# Fitting a helical minibinder to the ATP synthase epsilon chain

How do you fit helices against a surface built mostly of strands? On the bacterial ATP synthase epsilon chain, that meant covering a patchwork of hydrophobic side chains, glycines and charged groups. All structures and binding effects described here were inferred by computation, not observed in experiments.

The target sequence: MADTFTLRVCTPKGIFLEQEVSEVTIPSELGEIGILPGHTSYTGLLGVGVLQYVEATGKSAKRLVVAGGFISHQNNSLLILTDVADSSETVDRDGYAGERKELQKYIETERTDTLDWQRAKASLQRVEAIDELISN

The starting minibinder, 74 residues long: NKMLDEAERYYDALSKFVDPENKRAKKIMKKIEKRMDEARKNFSLAIMTEIIGLLQELVEAILEFIIEKERENQ

The two are predicted to dock like this:
């Protein structure tokens, strides 16, 4: 019987994380989705927010921020394709703080009907999720 | 129409992760595009099943390429 499954989180740069896990909670576009060992096949669109997972050998949840992409679970293997993946250990705190301030100003001063504004809004959502990650 | 719209959204999301050098994924993308065009003209569950299968193949091609590049960088 399977008590674990494989989690792979990949960005365009490569594999960000590959881990045997017992549980993953995913921020999908349609809402939060929980994956446990033996979960049936699933595909969906990845939202922006905090992905939580429990390592096969651990007891506490670990967290990372994901920012849009694709979710594929099959054959006891969960693949998360994401534009961005950040953890408290990998986030550049100085760069992140500057990015937050710049994005907040841009969003407040620019027109909402542009593609650039929509991209900035998505970036701010990611940065806000990072706030949750590092403040706890 | 809803099924086809959702498949198109999945395709668009996956295409962002296809490296320009990933020839296998690009061939699959062309097949998906052709089948989606056919489905818009004459929708059928058979064509949608084929599109769904091709989307799964595309996910596999993306992952295989990423793994291969990681091995080359070791």
């Amino acid at each position: 019987m399977a008590d674990t499954f494989t989690l792979r989180v990949c960005t365009p740069k490569g594999i960000f994380l590959e881990q045997e896990v017992s549980e993953v909670t995913i921020p999908s576009e349609l809402g939060e989705i929980g994956i446990l060992p033996g979960h049936t096949s699933y595909t969906g669109l990845l939202g922006v927010g905090v992905l939580q997972y429990v390592e096969a050998t651990g007891k506490s949840a670990k967290r990372l921020v994901v920012a849009g992409g694709f979710i594929s679970h099959q054959n006891n293997s969960l693949l998360i394709l994401t534009d961005v993946a950040d953890s408290s250990e990998t986030v550049d705190r100085d760069g992140y703080a500057g990015e937050r301030k710049e994005l907040q100003k841009y969003i407040e001063t620019e027109r909402t009907d542009t593609l650039d504004w929509q991209r900035a809004k998505a970036s701010l959502q990611r940065v806000e999720a990072i706030d949750e990650l590092i403040s706890n | 129409n809803k099924m086809l719209d959702e498949a198109e959204r999945y395709y668009d999301a996956l295409s962002k992760f296809v490296d320009p050098e990933n020839k296998r994924a690009k061939k699959i993308m062309k097949k998906i595009e052709k089948r989606m065009d056919e489905a818009r003209k004459n929708f059928s569950l058979a064509i949608m099943t084929e599109i769904i299968g091709l989307l799964q193949e595309l996910v596999e091609a993306i992952l295989e390429f990423i793994i291969e590049k990681e091995r080359e960088n070791q």

The binder met the target with helices 1 and 3. Each variant was made from, and compared with, the best design so far, which we'll call the parent.

## I67L

With I67L in place, the binder was predicted to outbind the parent. On helix 3, isoleucine had grazed target I15, and leucine brushed both I15 and target R8. Moving the branch away from the backbone may have suited the helix, since such faint contacts explained little. This variant became the parent.

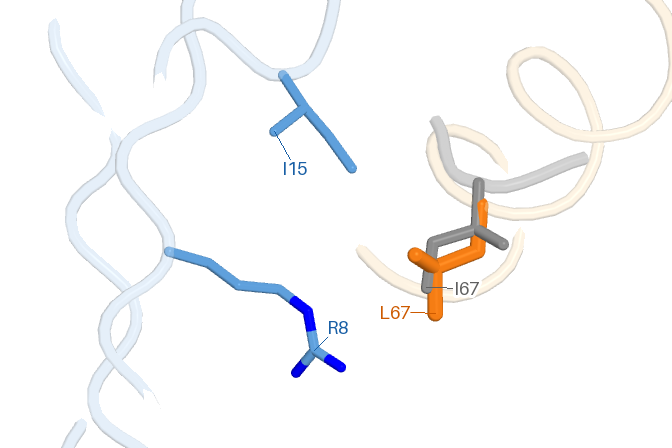
I67L beside target R8 and I15, with the old side chain gray, the new one orange and target residues blue. Each close-up shows one of several predicted models, with close polar atoms joined by dashes; the text follows the consensus of the predictions, so the two can differ.

## A13H and I66Y

Together, A13H and I66Y rendered the binder far less potent in the prediction. On helix 1, alanine had lightly touched target L45, G69 and F70, whereas histidine leaned on L45. Tyrosine kept isoleucine's contacts with target C10, G14 and I15 and added a hydrogen bond to the target's T11 backbone. Either larger residue may have crowded the interface, and neither was kept.

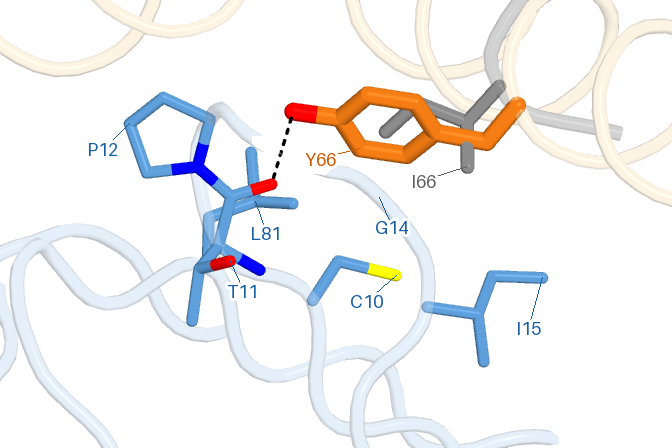
I66Y among target C10, T11, G14 and I15.

## L63F

So, L63F versus the parent: predicted binding was far weaker. Leucine on helix 3 had rested against target L79. Phenylalanine also reached target R8 and C10, but binder I66 lost its hold on C10 and target I15. The ring seemed to gain at its neighbor's expense, and leucine stayed.

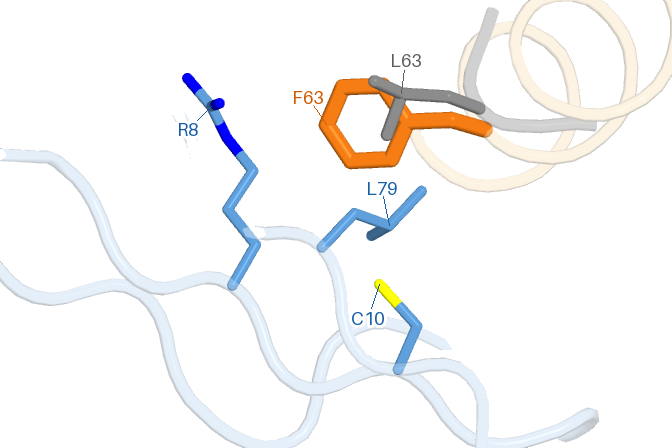
L63F with target R8, C10 and L79.

## Y10H and R35H

Let's talk about Y10H with R35H. The pair left computed binding about the same and was not adopted. On helix 1, H10 still lay against target T43, L45 and F70, without tyrosine's hydrogen bond to the T43 backbone. Binder R9 also let go of target E29 and L45. Position 35, on helix 2, had no lasting target contact either way.

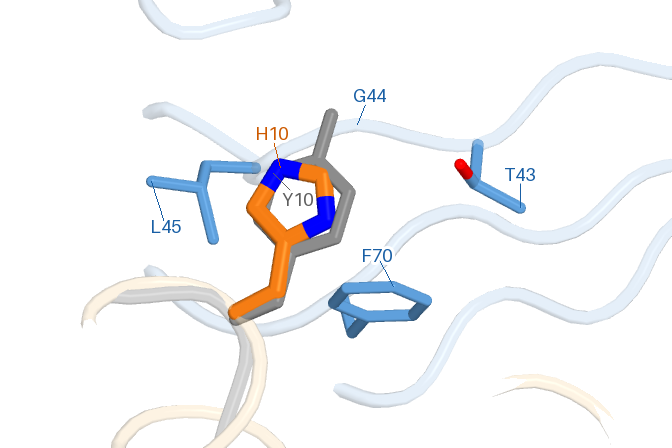
Y10H facing target T43, G44, L45 and F70.

## R9Y and A13D

Honestly, the R9Y and A13D variant looked like a large step backward in the prediction, and it was dropped. It could not be placed reliably on the target. Losing arginine's salt bridge to target E29 could have hurt, as could putting aspartate's charge beside the target's oily L45 and F70.

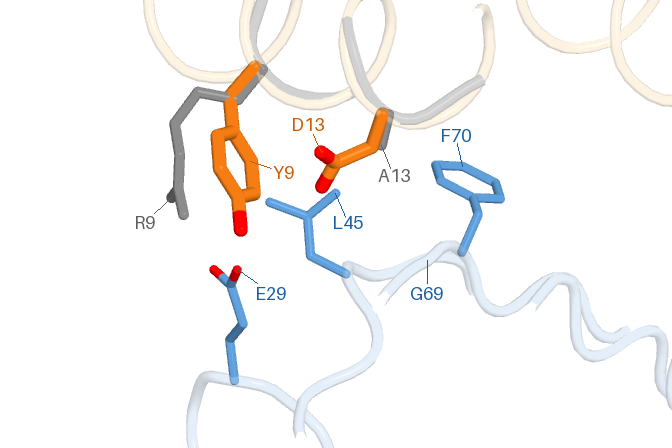
R9Y and A13D laid onto the parent's pose, near target E29, L45, G69 and F70.

## Q56H

Modelled binding by the Q56H variant resembled that of the parent. On helix 3, glutamine's hydrogen bond to target Q74 gave way to a glancing contact with target T43. That bond was perhaps worth little, as is common where water competes. The parent stood.

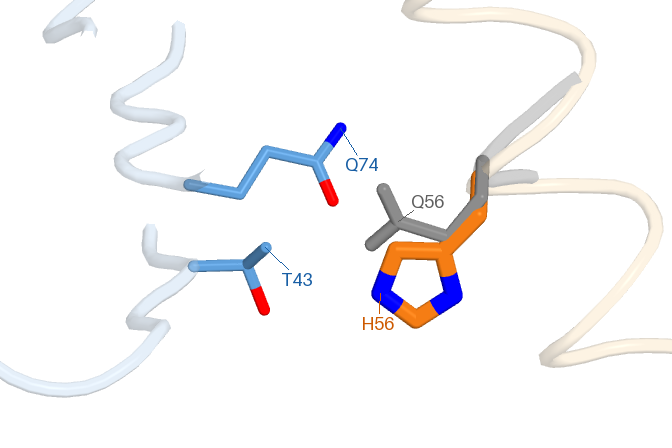
Q56H near target T43 and Q74.

## R9K and A13L

With R9K and A13L in place, the binder was predicted to fall far short of the parent. Lysine kept the charge but not the salt bridge to target E29. Leucine pressed against target G69 and F70, while binder F17, I62 and I66 lost contact with target G69, L81 and G14, respectively. Bulk at 13 may have propped the surfaces apart, though neither edit was tested alone. Both were discarded.

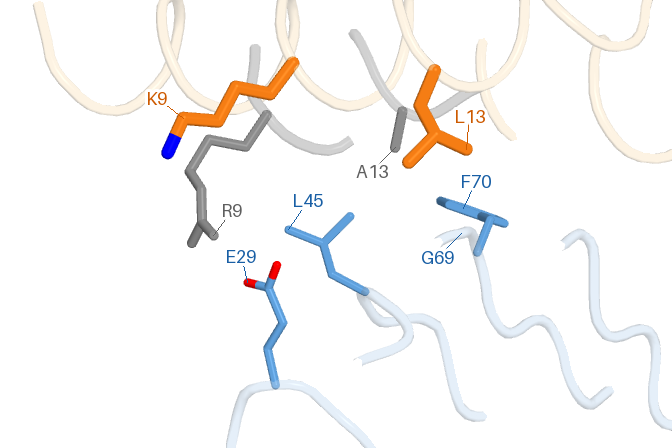
A13L and R9K with target E29, L45, G69 and F70.

## L14W

L14W made the modelled binder far less potent. Leucine on helix 1 had sat against target F70, but tryptophan met target T11, P12 and L81, with the binder docked differently. The original arrangement probably had no room for an indole, and L14 remained.

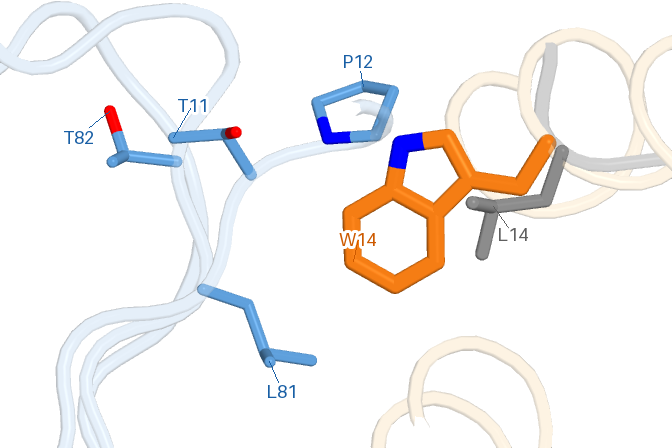
L14W near target T11, P12, L81 and T82, with the old binder laid onto the new pose.

## L63I

So, L63I against the parent: the variant was computed to bind far more weakly and was set aside. Isoleucine still reached target L79, but binder I62 came away from target L81. Leucine and isoleucine are isomers, so shape rather than size was the likely issue.

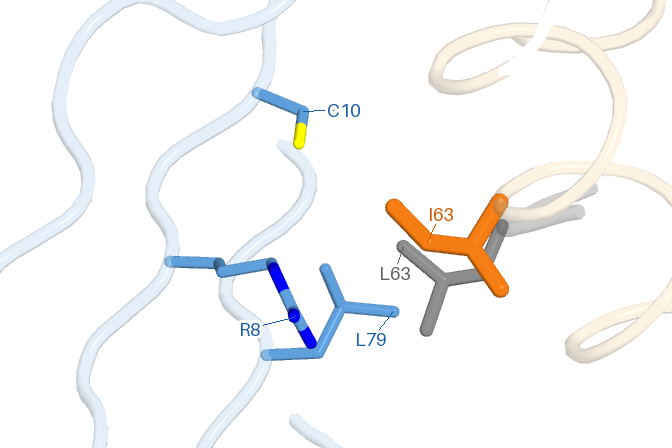
L63I beside target R8, C10 and L79.

## F17N

Now consider F17N, which hardly changed predicted binding. Phenylalanine on helix 1 had covered target P12, G69, L81 and T82, while the small, polar asparagine only skimmed P12. The binder also sat differently, and the contacts did not explain why it fared as well as before. F17 was retained.

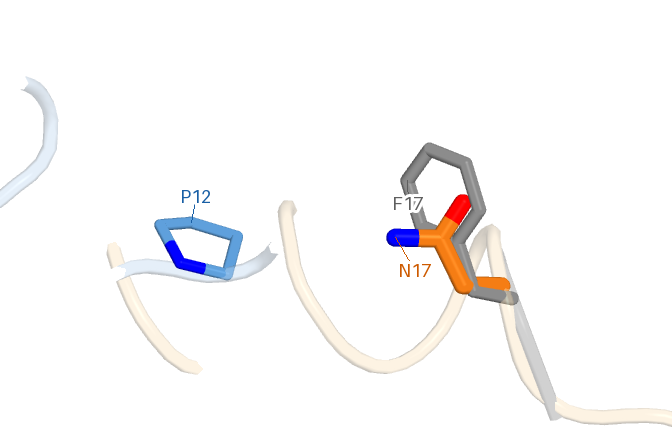
F17N near target P12, with the old binder laid onto the new pose.

## Y10F and L67V

Frankly, Y10F with L67V looked like a step backward in computed binding. Phenylalanine lay across target T43, G44, L45 and F70 but had no hydroxyl for the T43 backbone. The shorter valine lost leucine's light touch on target R8 and I15. Either loss might have mattered, and the parent was unchanged.

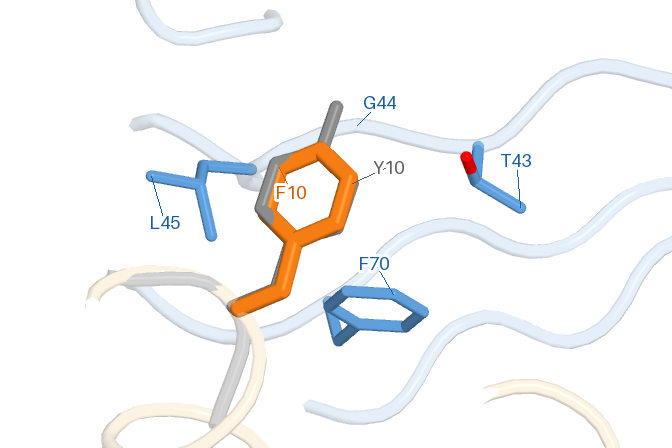
Y10F against target T43, G44, L45 and F70.

## F17R

Predicted binding by the F17R variant trailed that of the parent. Arginine kept contact with target G69 and formed a salt bridge to target D83. But the binder shifted, its K16 lost D83, and its R9 lost target E29 and L45. Since asparagine had been tolerated, this disruption seemed a likelier cause than the missing ring alone. The edit was dropped.

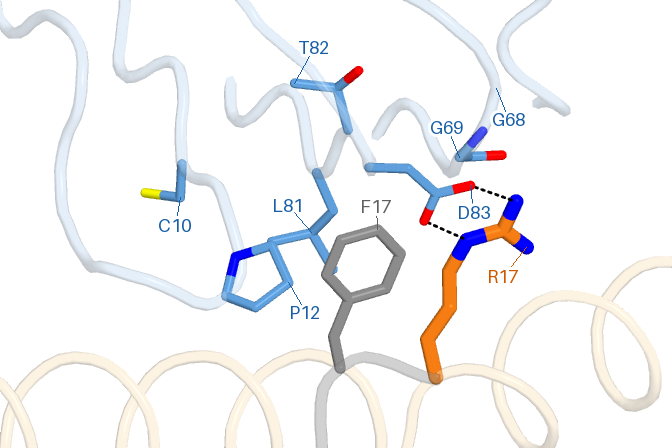
F17R among target P12, G69, L81, T82 and D83.

## Y10P

With Y10P in place, the binder was expected to underperform the parent by a wide margin. Proline still met target L45 and F70 but abandoned T43, and binder F17 lost target G69. Lacking an amide hydrogen, proline probably distorted helix 1. It was not kept.

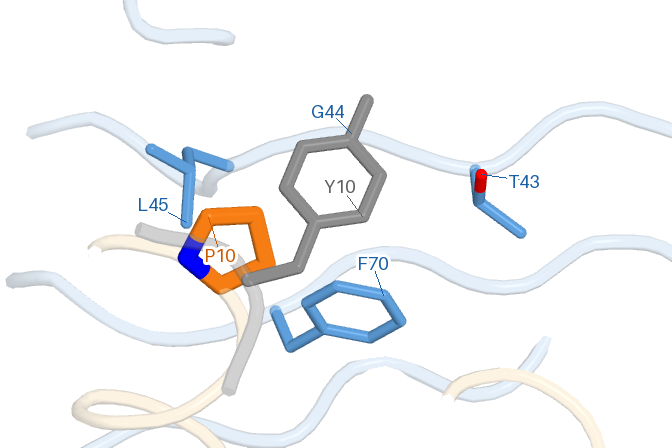
Y10P beside target T43, G44, L45 and F70.

## I66P

I66P rendered the binder far less potent by prediction, so it too was discarded. No trustworthy bound arrangement emerged. Presumably proline both disturbed helix 3 and gave up the reach that had covered target C10, G14 and I15.

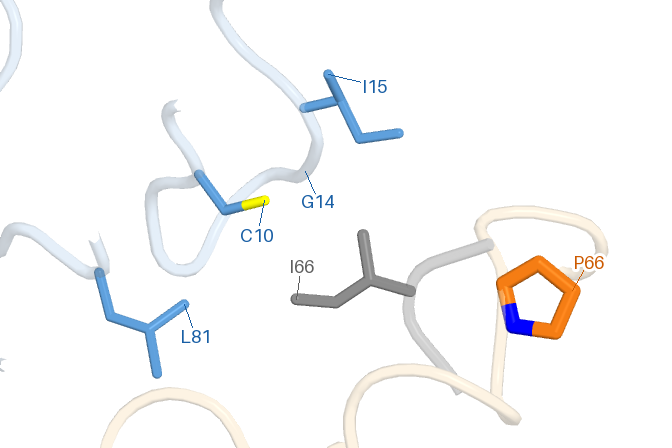
I66P with target C10, G14, I15 and L81.

## L63V and E70G

And L63V with E70G versus the parent? Modelled binding was far weaker. Valine still met target L79, but glycine lost glutamate's contact with target I15. Binder L67 settled onto I15 as binder I66 left it, and binder K16 lost its bridge to target D83. Valine and glycine both favor helices less than the residues they replaced, so either could have contributed. Neither went forward.

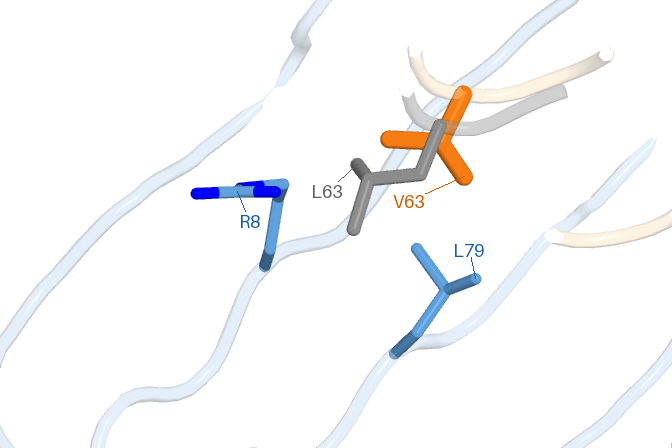
L63V near target R8 and L79.

## Y10H and I66M

Let's turn to Y10H with I66M. The pair helped predicted binding, and this variant became the parent. Histidine held target L45 and F70 while giving up T43, hydrogen bond included. Methionine covered target C10 and G14, leaving target I15 to binder L67. Flexible, unbranched methionine may have let helix 3 settle better. Y10H had been neutral alongside R35H, which hinted at I66M, but no variant isolated it.

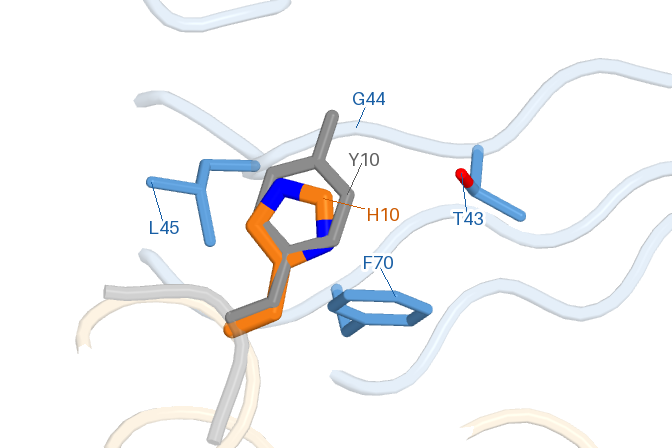
Y10H alongside target T43, G44, L45 and F70.

## K16Y and L67F

Honestly, K16Y with L67F looked like a setback in the prediction. On helix 1, tyrosine lay against target P12 and D83, replacing lysine's salt bridge to D83 with a hydrogen bond. Phenylalanine kept target I15 and leaned on target R8. The added contact may not have repaid the lost charge pairing, or a ring may have fitted poorly. Both edits were dropped.

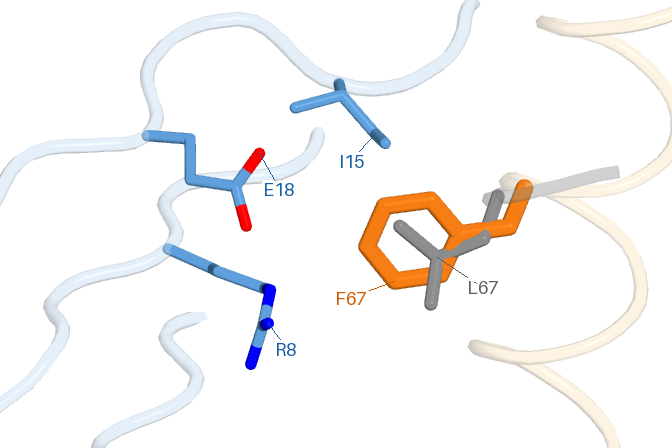
L67F near target R8, I15 and E18.

## V59T

Computed binding by the V59T variant was much like the parent's. Valine on helix 3 had nestled against target F70, while the similarly shaped but polar threonine only brushed target F70, S72 and L79. Binder Q56 gained a hydrogen bond to target Q74, possibly compensating. Valine stayed.

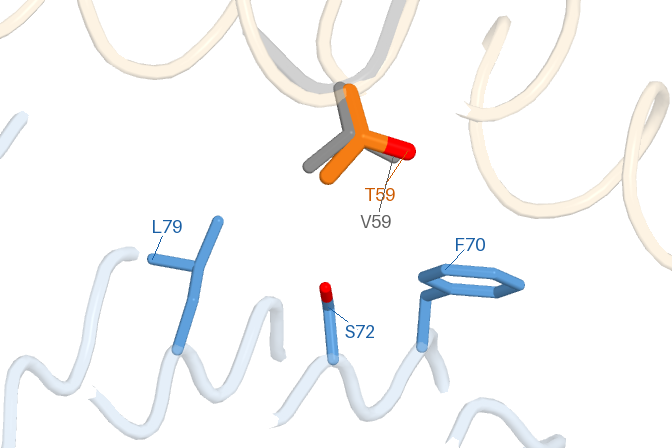
V59T beside target F70, S72 and L79.

## Y10H, I66M and I67L together

The best design overall carried Y10H, I66M and I67L. It was predicted to bind far better than the start, through a confidently modelled interface.

Its sequence: NKMLDEAERHYDALSKFVDPENKRAKKIMKKIEKRMDEARKNFSLAIMTEIIGLLQELVEAILEFMLEKERENQ

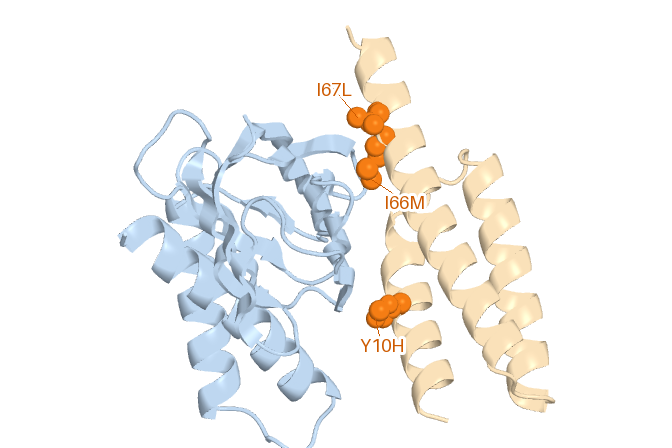
The whole final complex, target pale blue and binder pale orange, with the Y10H, I66M and I67L side chains as orange spheres.

So what did this target want? On helix 1, the predictions favored a ring at 10 over target L45 and F70, with the hydrogen bond dispensable, and leucine at 14 against F70. Lysine at 16 paired with target D83. F17 covered the patch around target P12, although asparagine did about as well in another pose.

On helix 3, they favored nonaromatic hydrophobic side chains: I62 on target L81, leucine specifically at 63 on target L79, M66 (alongside H10) over target C10 and G14, and L67 on target I15. Binder positions 56 and 59 each tolerated a polar replacement.

They disfavored proline in either helix, bulky rings at 14 or 63, branching near the backbone at 63, and arginine at 17. Alanine seemed safest at 13, though its replacements always came with another edit. Above all, a new contact was seldom worth disturbing the neighbors that already fitted.